The target is the Gll3034 protein from Gloeobacter.

Target sequence: MLPVIDTARLQLRPLVLADEDELCALWSDPEVVRYTSETPLAREVVQEMTRRWVQYNQHSGHGAWAIAVRESGAFAGYCFLRFLQETPDTELGYGLGKPFWGRGYMSETVRAVLDYGLGMGLTRIVAAAMPENVASWRVMERCGMRYEGIKEYKASSGKCYMDKYYAIESSFAAIGQTQP

Starting binder sequence: MFKVTEEQRKKIRELVEEDAERLKEKGVSDEELDELIEKGFKTAKEKGFEEAMGRVMSFILDVLTNNEPLR

This is the structural model for those sequences.
């Protein structure tokens, strides 16, 4: 079950079905999706994603949070931890609505989520962003993720990207396992 | 290794089968659906049932949403 995570200014709460309208508003903004889907997402896609993330949040401790501003209750964006298909790594992803940019909210969120994931026992958390998405990979750097080079990111649509990859590793993984 | 119960195997199959038609509309073959189920069973044995469910859901999410908004 995905937990609620409180920060100084934010509450990260598991996504719920009722978040569909806020997510639709978020992903209808061309500036928000410029470096991800590149075009606004159809409501049908957002509905499907929301339903799947709600189901995902029930298992494994991976899943997706809504980012809410504590003072106002405003929906600011999303953050997720998910399994990758071809590696044992966990992928971090995130986005904020334009009114919430430039306030340090993304770094505040990412720090909290990385601390949660590593504290839960994840050995390696990775994130990727287009090189042109400077704001996104700067957040990764500020939150202690290490640059690992340019790598191919293959979308399920078959479209390929050359992204900057970042990772953070658990010191547990670096030390190894306790011997019996 | 984890013991994988028949109830857990059933839940893994049902997760894939619930979306089988939609996955096929996106180009996933019947063979690929069977492979996804078998991978789910293998993961449940190696890593536990909850991780198996999360990994199968991650595949389904990728296909049905074209990895949006994954980064």
């Amino acid at each position: 079950m995905l937990p609620v995570i409180d920060t100084a200014r934010l509450q990260l709460r598991p996504l719920v079905l009722a978040d569909e309208d806020e997510l639709c508003a978020l992903w209808s903004d061309p500036e928000v999706v410029r470096y991800t889907s590149e075009t606004p997402l159809a409501r049908e896609v957002v509905q499907e994603m929301t339903r799947r993330w709600v189901q995902y949040n029930q298992h494994s401790g991976h899943g997706a949070w809504a980012i809410a501003v504590r003072e106002s209750g405003a929906f600011a964006g999303y953050c997720f931890l998910r399994f990758l298909q071809e590696t044992p790594d966990t992928e971090l992803g995130y986005g904020l609505g334009k009114p919430f940019w430039g306030r340090g909210y993304m770094s505040e969120t990412v720090r909290a989520v990385l601390d949660y994931g590593l504290g839960m026992g994840l050995t390696r958390i990775v994130a990727a962003a287009m090189p042109e998405n400077v704001a996104s990979w700067r957040v990764m750097e500020r939150c202690g993720m290490r640059y690992e080079g340019i790598k191919e990111y293959k979308a399920s649509s078959g479209k390929c990207y050359m992204d900057k990859y970042y990772a953070i590793e658990s010191s547990f993984a670096a030390i190894g396992q306790t011997q019996p | 290794m984890f013991k994988v119960t028949e109830e857990q195997r059933k839940k893994i199959r049902e997760l894939v089968e619930e979306d089988a038609e939609r996955l096929k509309e996106k180009g996933v073959s019947d063979e690929e659906l069977d492979e996804l189920i078998e991978k789910g069973f293998k993961t449940a044995k190696e890593k536990g049932f909850e991780e198996a469910m999360g990994r199968v859901m991650s595949f389904i999410l990728d296909v049905l949403t074209n990895n949006e908004p994954l980064r």

All structures and outcomes here are computed rather than measured, with each effect judged by comparing predicted interfaces.

The first candidate changes Ser58 to Gln and Leu64 to Phe, both in the binder's third helix, and it outperforms the starting design in silico. Ser58 hydrogen-bonds to the target's Gln85 and Phe83 backbone, whereas the longer Gln bonds to target Tyr56 and reaches Arg82. Phe64 keeps leucine's contact with target Glu48 and also lies against Arg52. Either mutation could account for the gain, and both enter the running best.

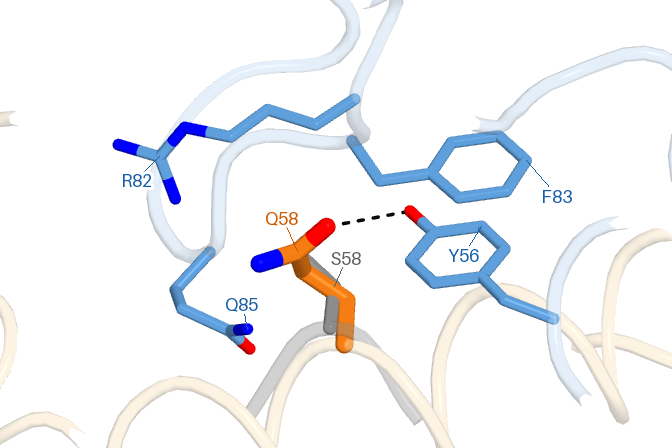
Binder Ser58 to Gln near target Tyr56, Arg82, Phe83 and Gln85, with the old side chain gray, the new one orange and target residues blue. These views use one predicted model apiece and draw its polar contacts as dashes; the text counts only contacts that most of the models share.

With Arg55 to Leu, Leu61 to Ala and Phe64 to Leu, all in the same helix, the modelled interaction gets much weaker. Leu61 nestles among the target's Met49, Arg52, Trp53 and Tyr56, of which the small Ala reaches only Arg52. Leu55 lacks arginine's hydrogen bond to the target's Leu84 backbone, and Leu64 only grazes the surface. Lost packing is a likely cause, though the three effects cannot be separated. None is kept.

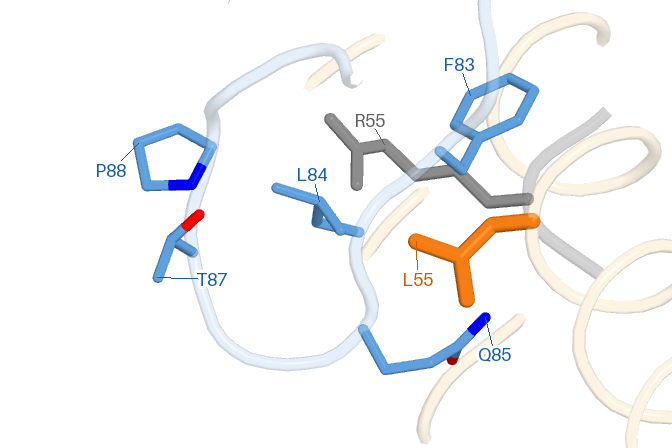
Binder Arg55 to Leu, with target Phe83, Leu84 and Gln85.

Pairing Glu51 to Ile with Gln58 to Phe, again in the third helix, gives a candidate that underperforms badly in silico. Both original residues touch target Phe83, and a Phe side chain cannot reproduce the hydrogen bond from Gln58 to target Tyr56. The mutated binder cannot be placed reliably, so there are no new contacts to explain the result. The running best stands.

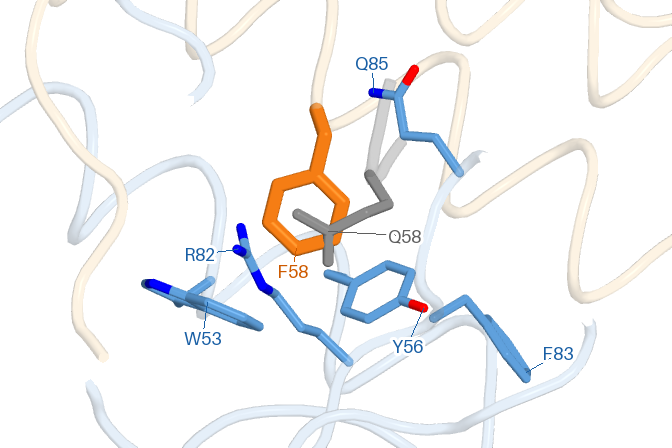
Binder Gln58 to Phe, with target Trp53, Tyr56, Arg82 and Phe83.

A candidate carrying Glu51 to Asp and Phe59 to Gln is predicted to bind more weakly and is dropped. These helix positions still touch target Phe83 and Gln85, respectively, so their own contacts explain little. The cost may lie elsewhere, as binder Glu50 stops packing against target His59 and binder Arg71 loses a salt bridge to target Glu91.

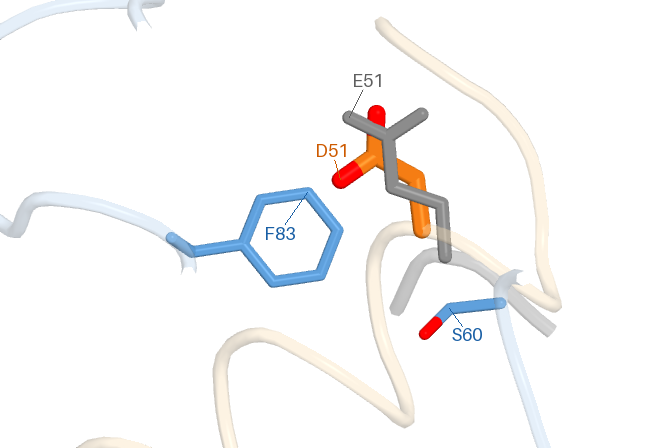
Binder Glu51 to Asp, with target Ser60 and Phe83.

Asn66 to Asp, in the binder's C-terminal loop, leaves the modelled interaction about the same. Both residues make a backbone-to-backbone hydrogen bond with target Ser156, which probably explains why the new charge matters little. Asn66 stays.

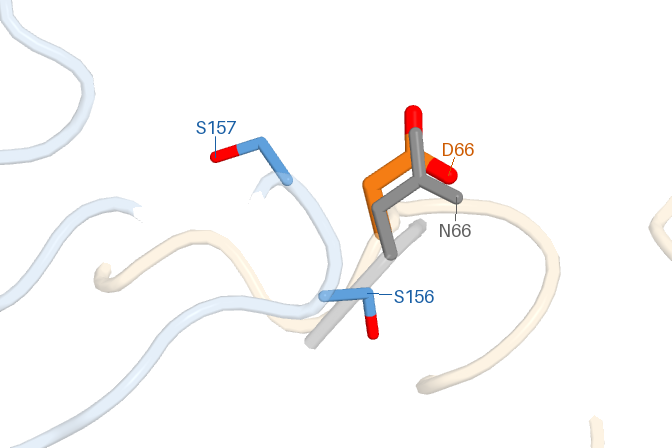
Binder Asn66 to Asp, with target Ser156 and Ser157.

The next candidate combines Arg22 to Glu in the first helix with Thr65 to Val and Pro69 to Tyr in the loop, and it is predicted to bind more tightly. Arg22 pairs with target Glu48 but sits near the positive Arg51 and Arg52. Glu22 reverses this, forming salt bridges to both arginines at the price of one nearby like charge.

Val65 keeps the contact with target Met49, whose nonpolar side chain should suit a methyl better than a hydroxyl, and adds one with Arg52. While Pro69 rests on the target's Thr36, Tyr153 and Tyr161, Tyr69 occupies a largely hydrophobic patch formed by Trp27, Ser37, Leu41 and Val45. Each mutation plausibly helps, but none is tested alone. All three are carried forward.

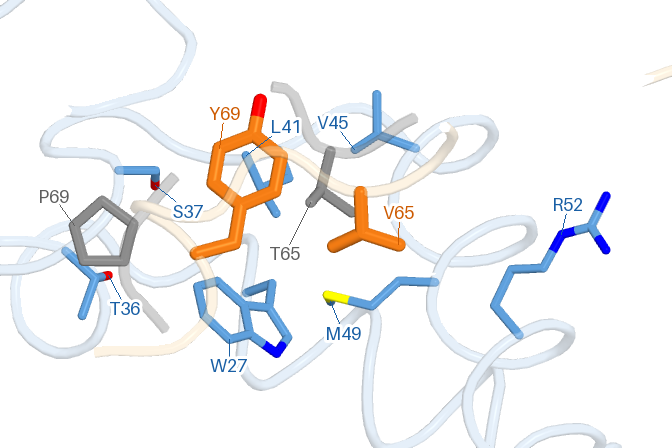
Binder Pro69 to Tyr and Thr65 to Val, with target Trp27, Leu41, Val45, Met49 and Arg52.

Glu14 to Lys, in the first helix, performs on a par with the running best in silico. Neither side chain makes a lasting contact with the target, and the mutation is not adopted.

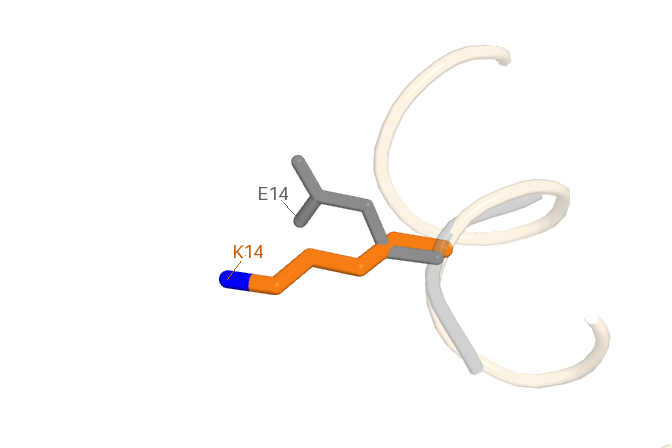
Binder Glu14 to Lys, with no target residue close enough to draw.

Predicted binding is essentially unchanged by Lys42 to Glu in the second helix. This position stays out of steady contact with either charge, and Lys42 remains.

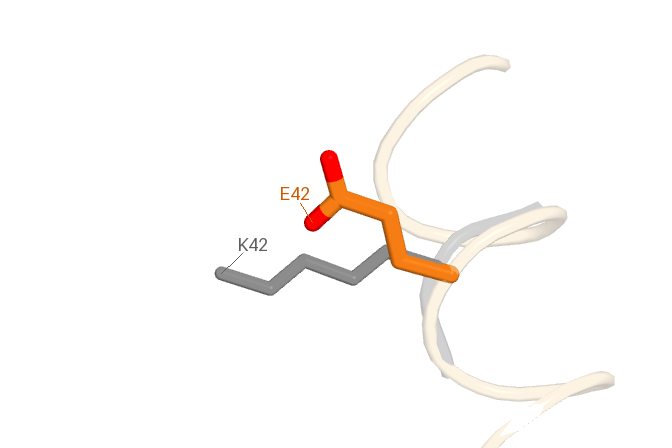
Binder Lys42 to Glu, with no target residue in range.

Further along that helix, Glu46 to Lys makes no real difference to the modelled interaction and is set aside. Neither residue engages the target, suggesting that single charge reversals away from the interface count for little.

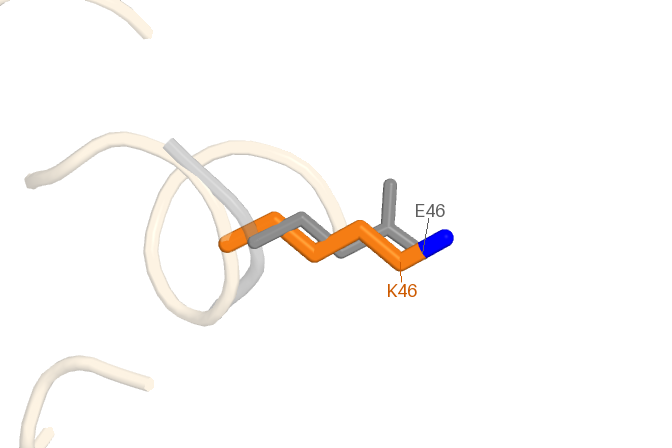
Binder Glu46 to Lys, with no target residue nearby.

Val56 to Ile, in the third helix, outperforms the running best in silico and is kept. Neither residue touches the target consistently, so direct contacts do not explain the gain. One turn away, however, binder Ile60 now leans on target Arg52. The extra carbon may adjust the binder's own packing and thus how the helix meets the target.

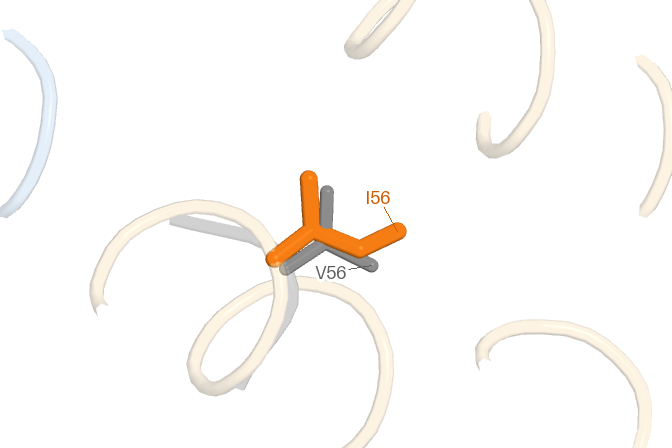
Binder Val56 to Ile, with no target residue near enough to show.

When Asp62 to Pro in the third helix joins Val65 to Leu and Leu70 to Ile in the loop, the design is predicted to bind far more weakly. In the running best, Asp62 forms a salt bridge with target Arg82, Val65 touches target Met49, and Leu70 fits against the target's Trp53, Phe80 and Arg82. No trustworthy placement emerges for this candidate, so new contacts cannot be assessed. Proline is a suspect because it removes the charge and tends to break helices, but the loop mutations may contribute. All are discarded.

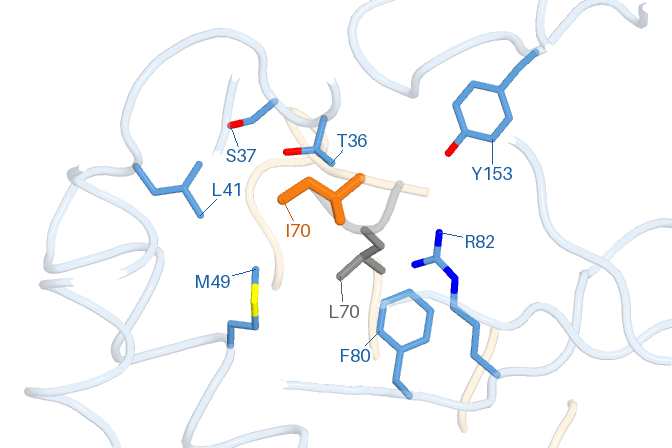
Binder Leu70 to Ile, with target Met49, Phe80 and Arg82.

Arg55 to Asn in the helix, together with Glu68 to Arg in the loop, makes the modelled interaction much weaker. The short Asn scarcely reaches target Phe83 and loses the bond to the Leu84 backbone. Arg68 leaves the target's Ala155 and Ser157 for Tyr153, Tyr161 and a salt bridge with Asp163, while binder Arg71 loses its packing against target Met130 and Tyr161. The two loop arginines may be competing for one site. Neither mutation is retained.

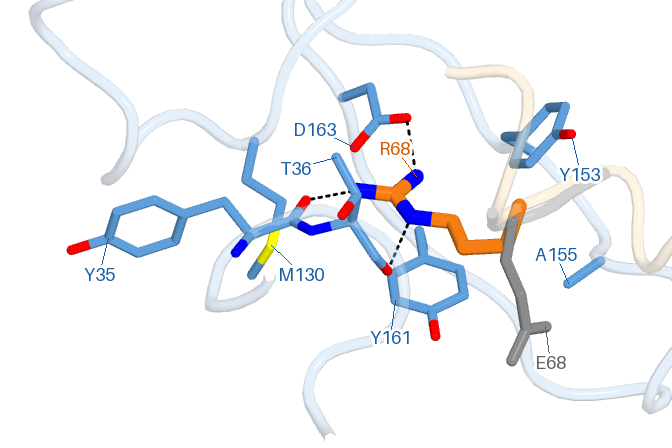
Binder Glu68 to Arg, with target Tyr153, Ala155, Tyr161 and Asp163.

A candidate with Glu50 to Met, Arg55 to Ala and Leu61 to Ile, all in the third helix, underperforms by a wide margin in silico. Met50 finds target Phe83 and Leu122, but Ala55 gives up target Phe83 and Leu84, and Ile61 trades target Trp53 for Arg52. Binder Gln58 also loses its hold on target Tyr56. The binder appears to shift, with the new contacts failing to replace the central ones. The running best is unchanged.

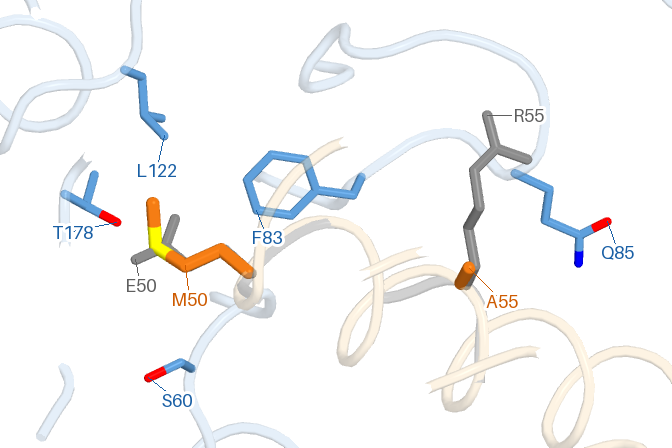
Binder Glu50 to Met and Arg55 to Ala, with the old binder laid onto the new pose near target Phe83, Gln85 and Leu122.

On its own, Leu70 to Val in the loop yields a design predicted to bind more weakly. Val keeps target Phe80 and picks up Trp27, Met49 and Tyr78, but loses Trp53. Other contacts rearrange, and the salt bridge between binder Asp62 and target Arg82 disappears. Leucine's extra length probably lets it fill this site without pulling the loop out of place, and it stays.

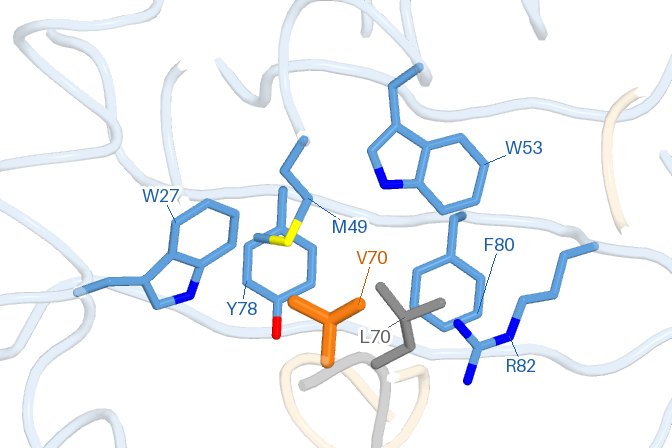
Binder Leu70 to Val, with target Trp27, Met49, Trp53, Tyr78 and Phe80.

Reverting Phe64 to Leu, at the end of the third helix, makes the modelled interaction weaker. The ring spans target Glu48 and Arg52, whereas Leu only brushes Arg52. The binder's first helix also loses contacts with the target's Arg51, Gln55 and His59. This isolates a contribution from Phe64, whose broad face likely suits those two long side chains, and it is retained.

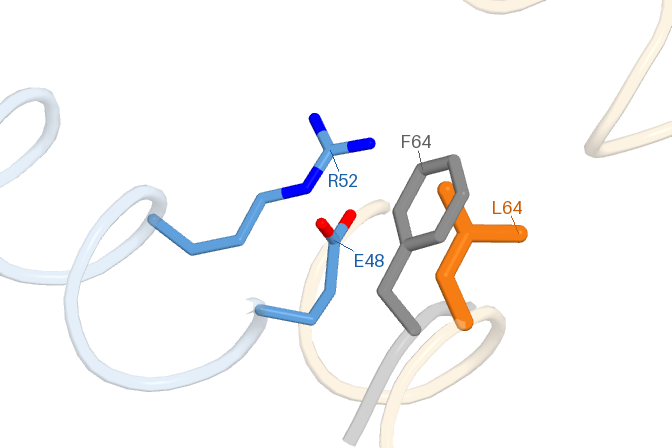
Binder Phe64 to Leu, with target Glu48 and Arg52.

Combining Asp62 to Asn and Phe64 to Tyr in the helix with Asn67 to Met in the loop produces a candidate that greatly underperforms in silico. Neutral Asn62 loses the salt bridge to target Arg82 and the hydrogen bond to Gln85. Met67 abandons asparagine's hydrogen bonds with the target's Tyr153, Lys154 and Ser156 and settles against Phe80 and Arg82. Tyr64 preserves the ring's contacts and adds a hydrogen bond to target Arg52, so the other two mutations seem the likelier causes. None is adopted.

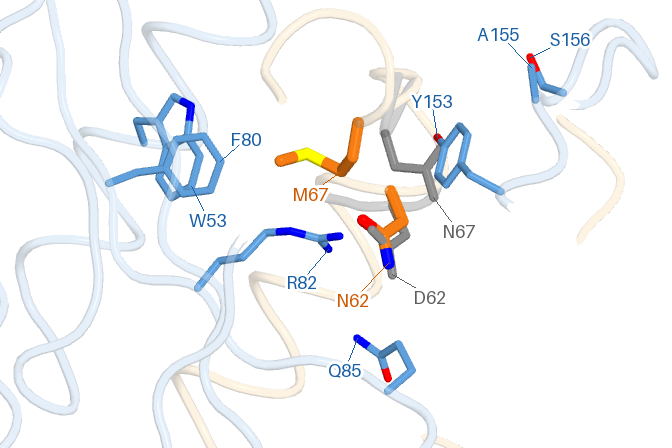
Binder Asn67 to Met and Asp62 to Asn, with target Phe80, Arg82, Gln85, Tyr153 and Ser156.

The best design overall carries Arg22 to Glu, Val56 to Ile, Ser58 to Gln, Leu64 to Phe, Thr65 to Val and Pro69 to Tyr. It is predicted to bind far more tightly than the start, through a confidently modelled interface.

Final binder sequence: MFKVTEEQRKKIRELVEEDAEELKEKGVSDEELDELIEKGFKTAKEKGFEEAMGRIMQFILDVFVNNEYLR

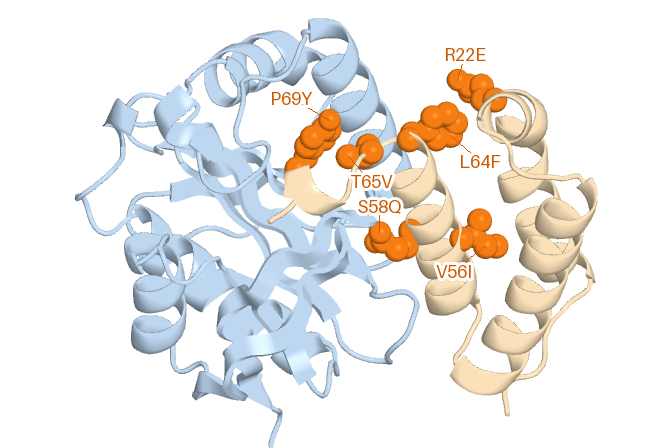
The final complex, with the target pale blue, the binder pale orange and side chains that differ from the start as orange spheres.

The predictions favor an interface carried by the binder's third helix and C-terminal loop. Single mutations give the clearest support to Phe64 against target Glu48 and Arg52, Leu70 against target Trp53 and Phe80, and Ile56 acting indirectly. Grouped mutations suggest Leu61 and Gln58 around target Tyr56, a long hydrogen-bond donor at binder position 55, and acids at binder positions 22 and 62 facing target arginines. In the loop, they point to a nonpolar Val65, a hydrogen-bonding Asn67 and an aromatic Tyr69.

The predictions disfavor shrinking the packing residues and, less certainly, placing proline in the third helix, replacing hydrogen-bonding side chains with hydrophobic ones, or crowding binder Arg71 with a second arginine. Charge reversals away from the interface bring no computed benefit.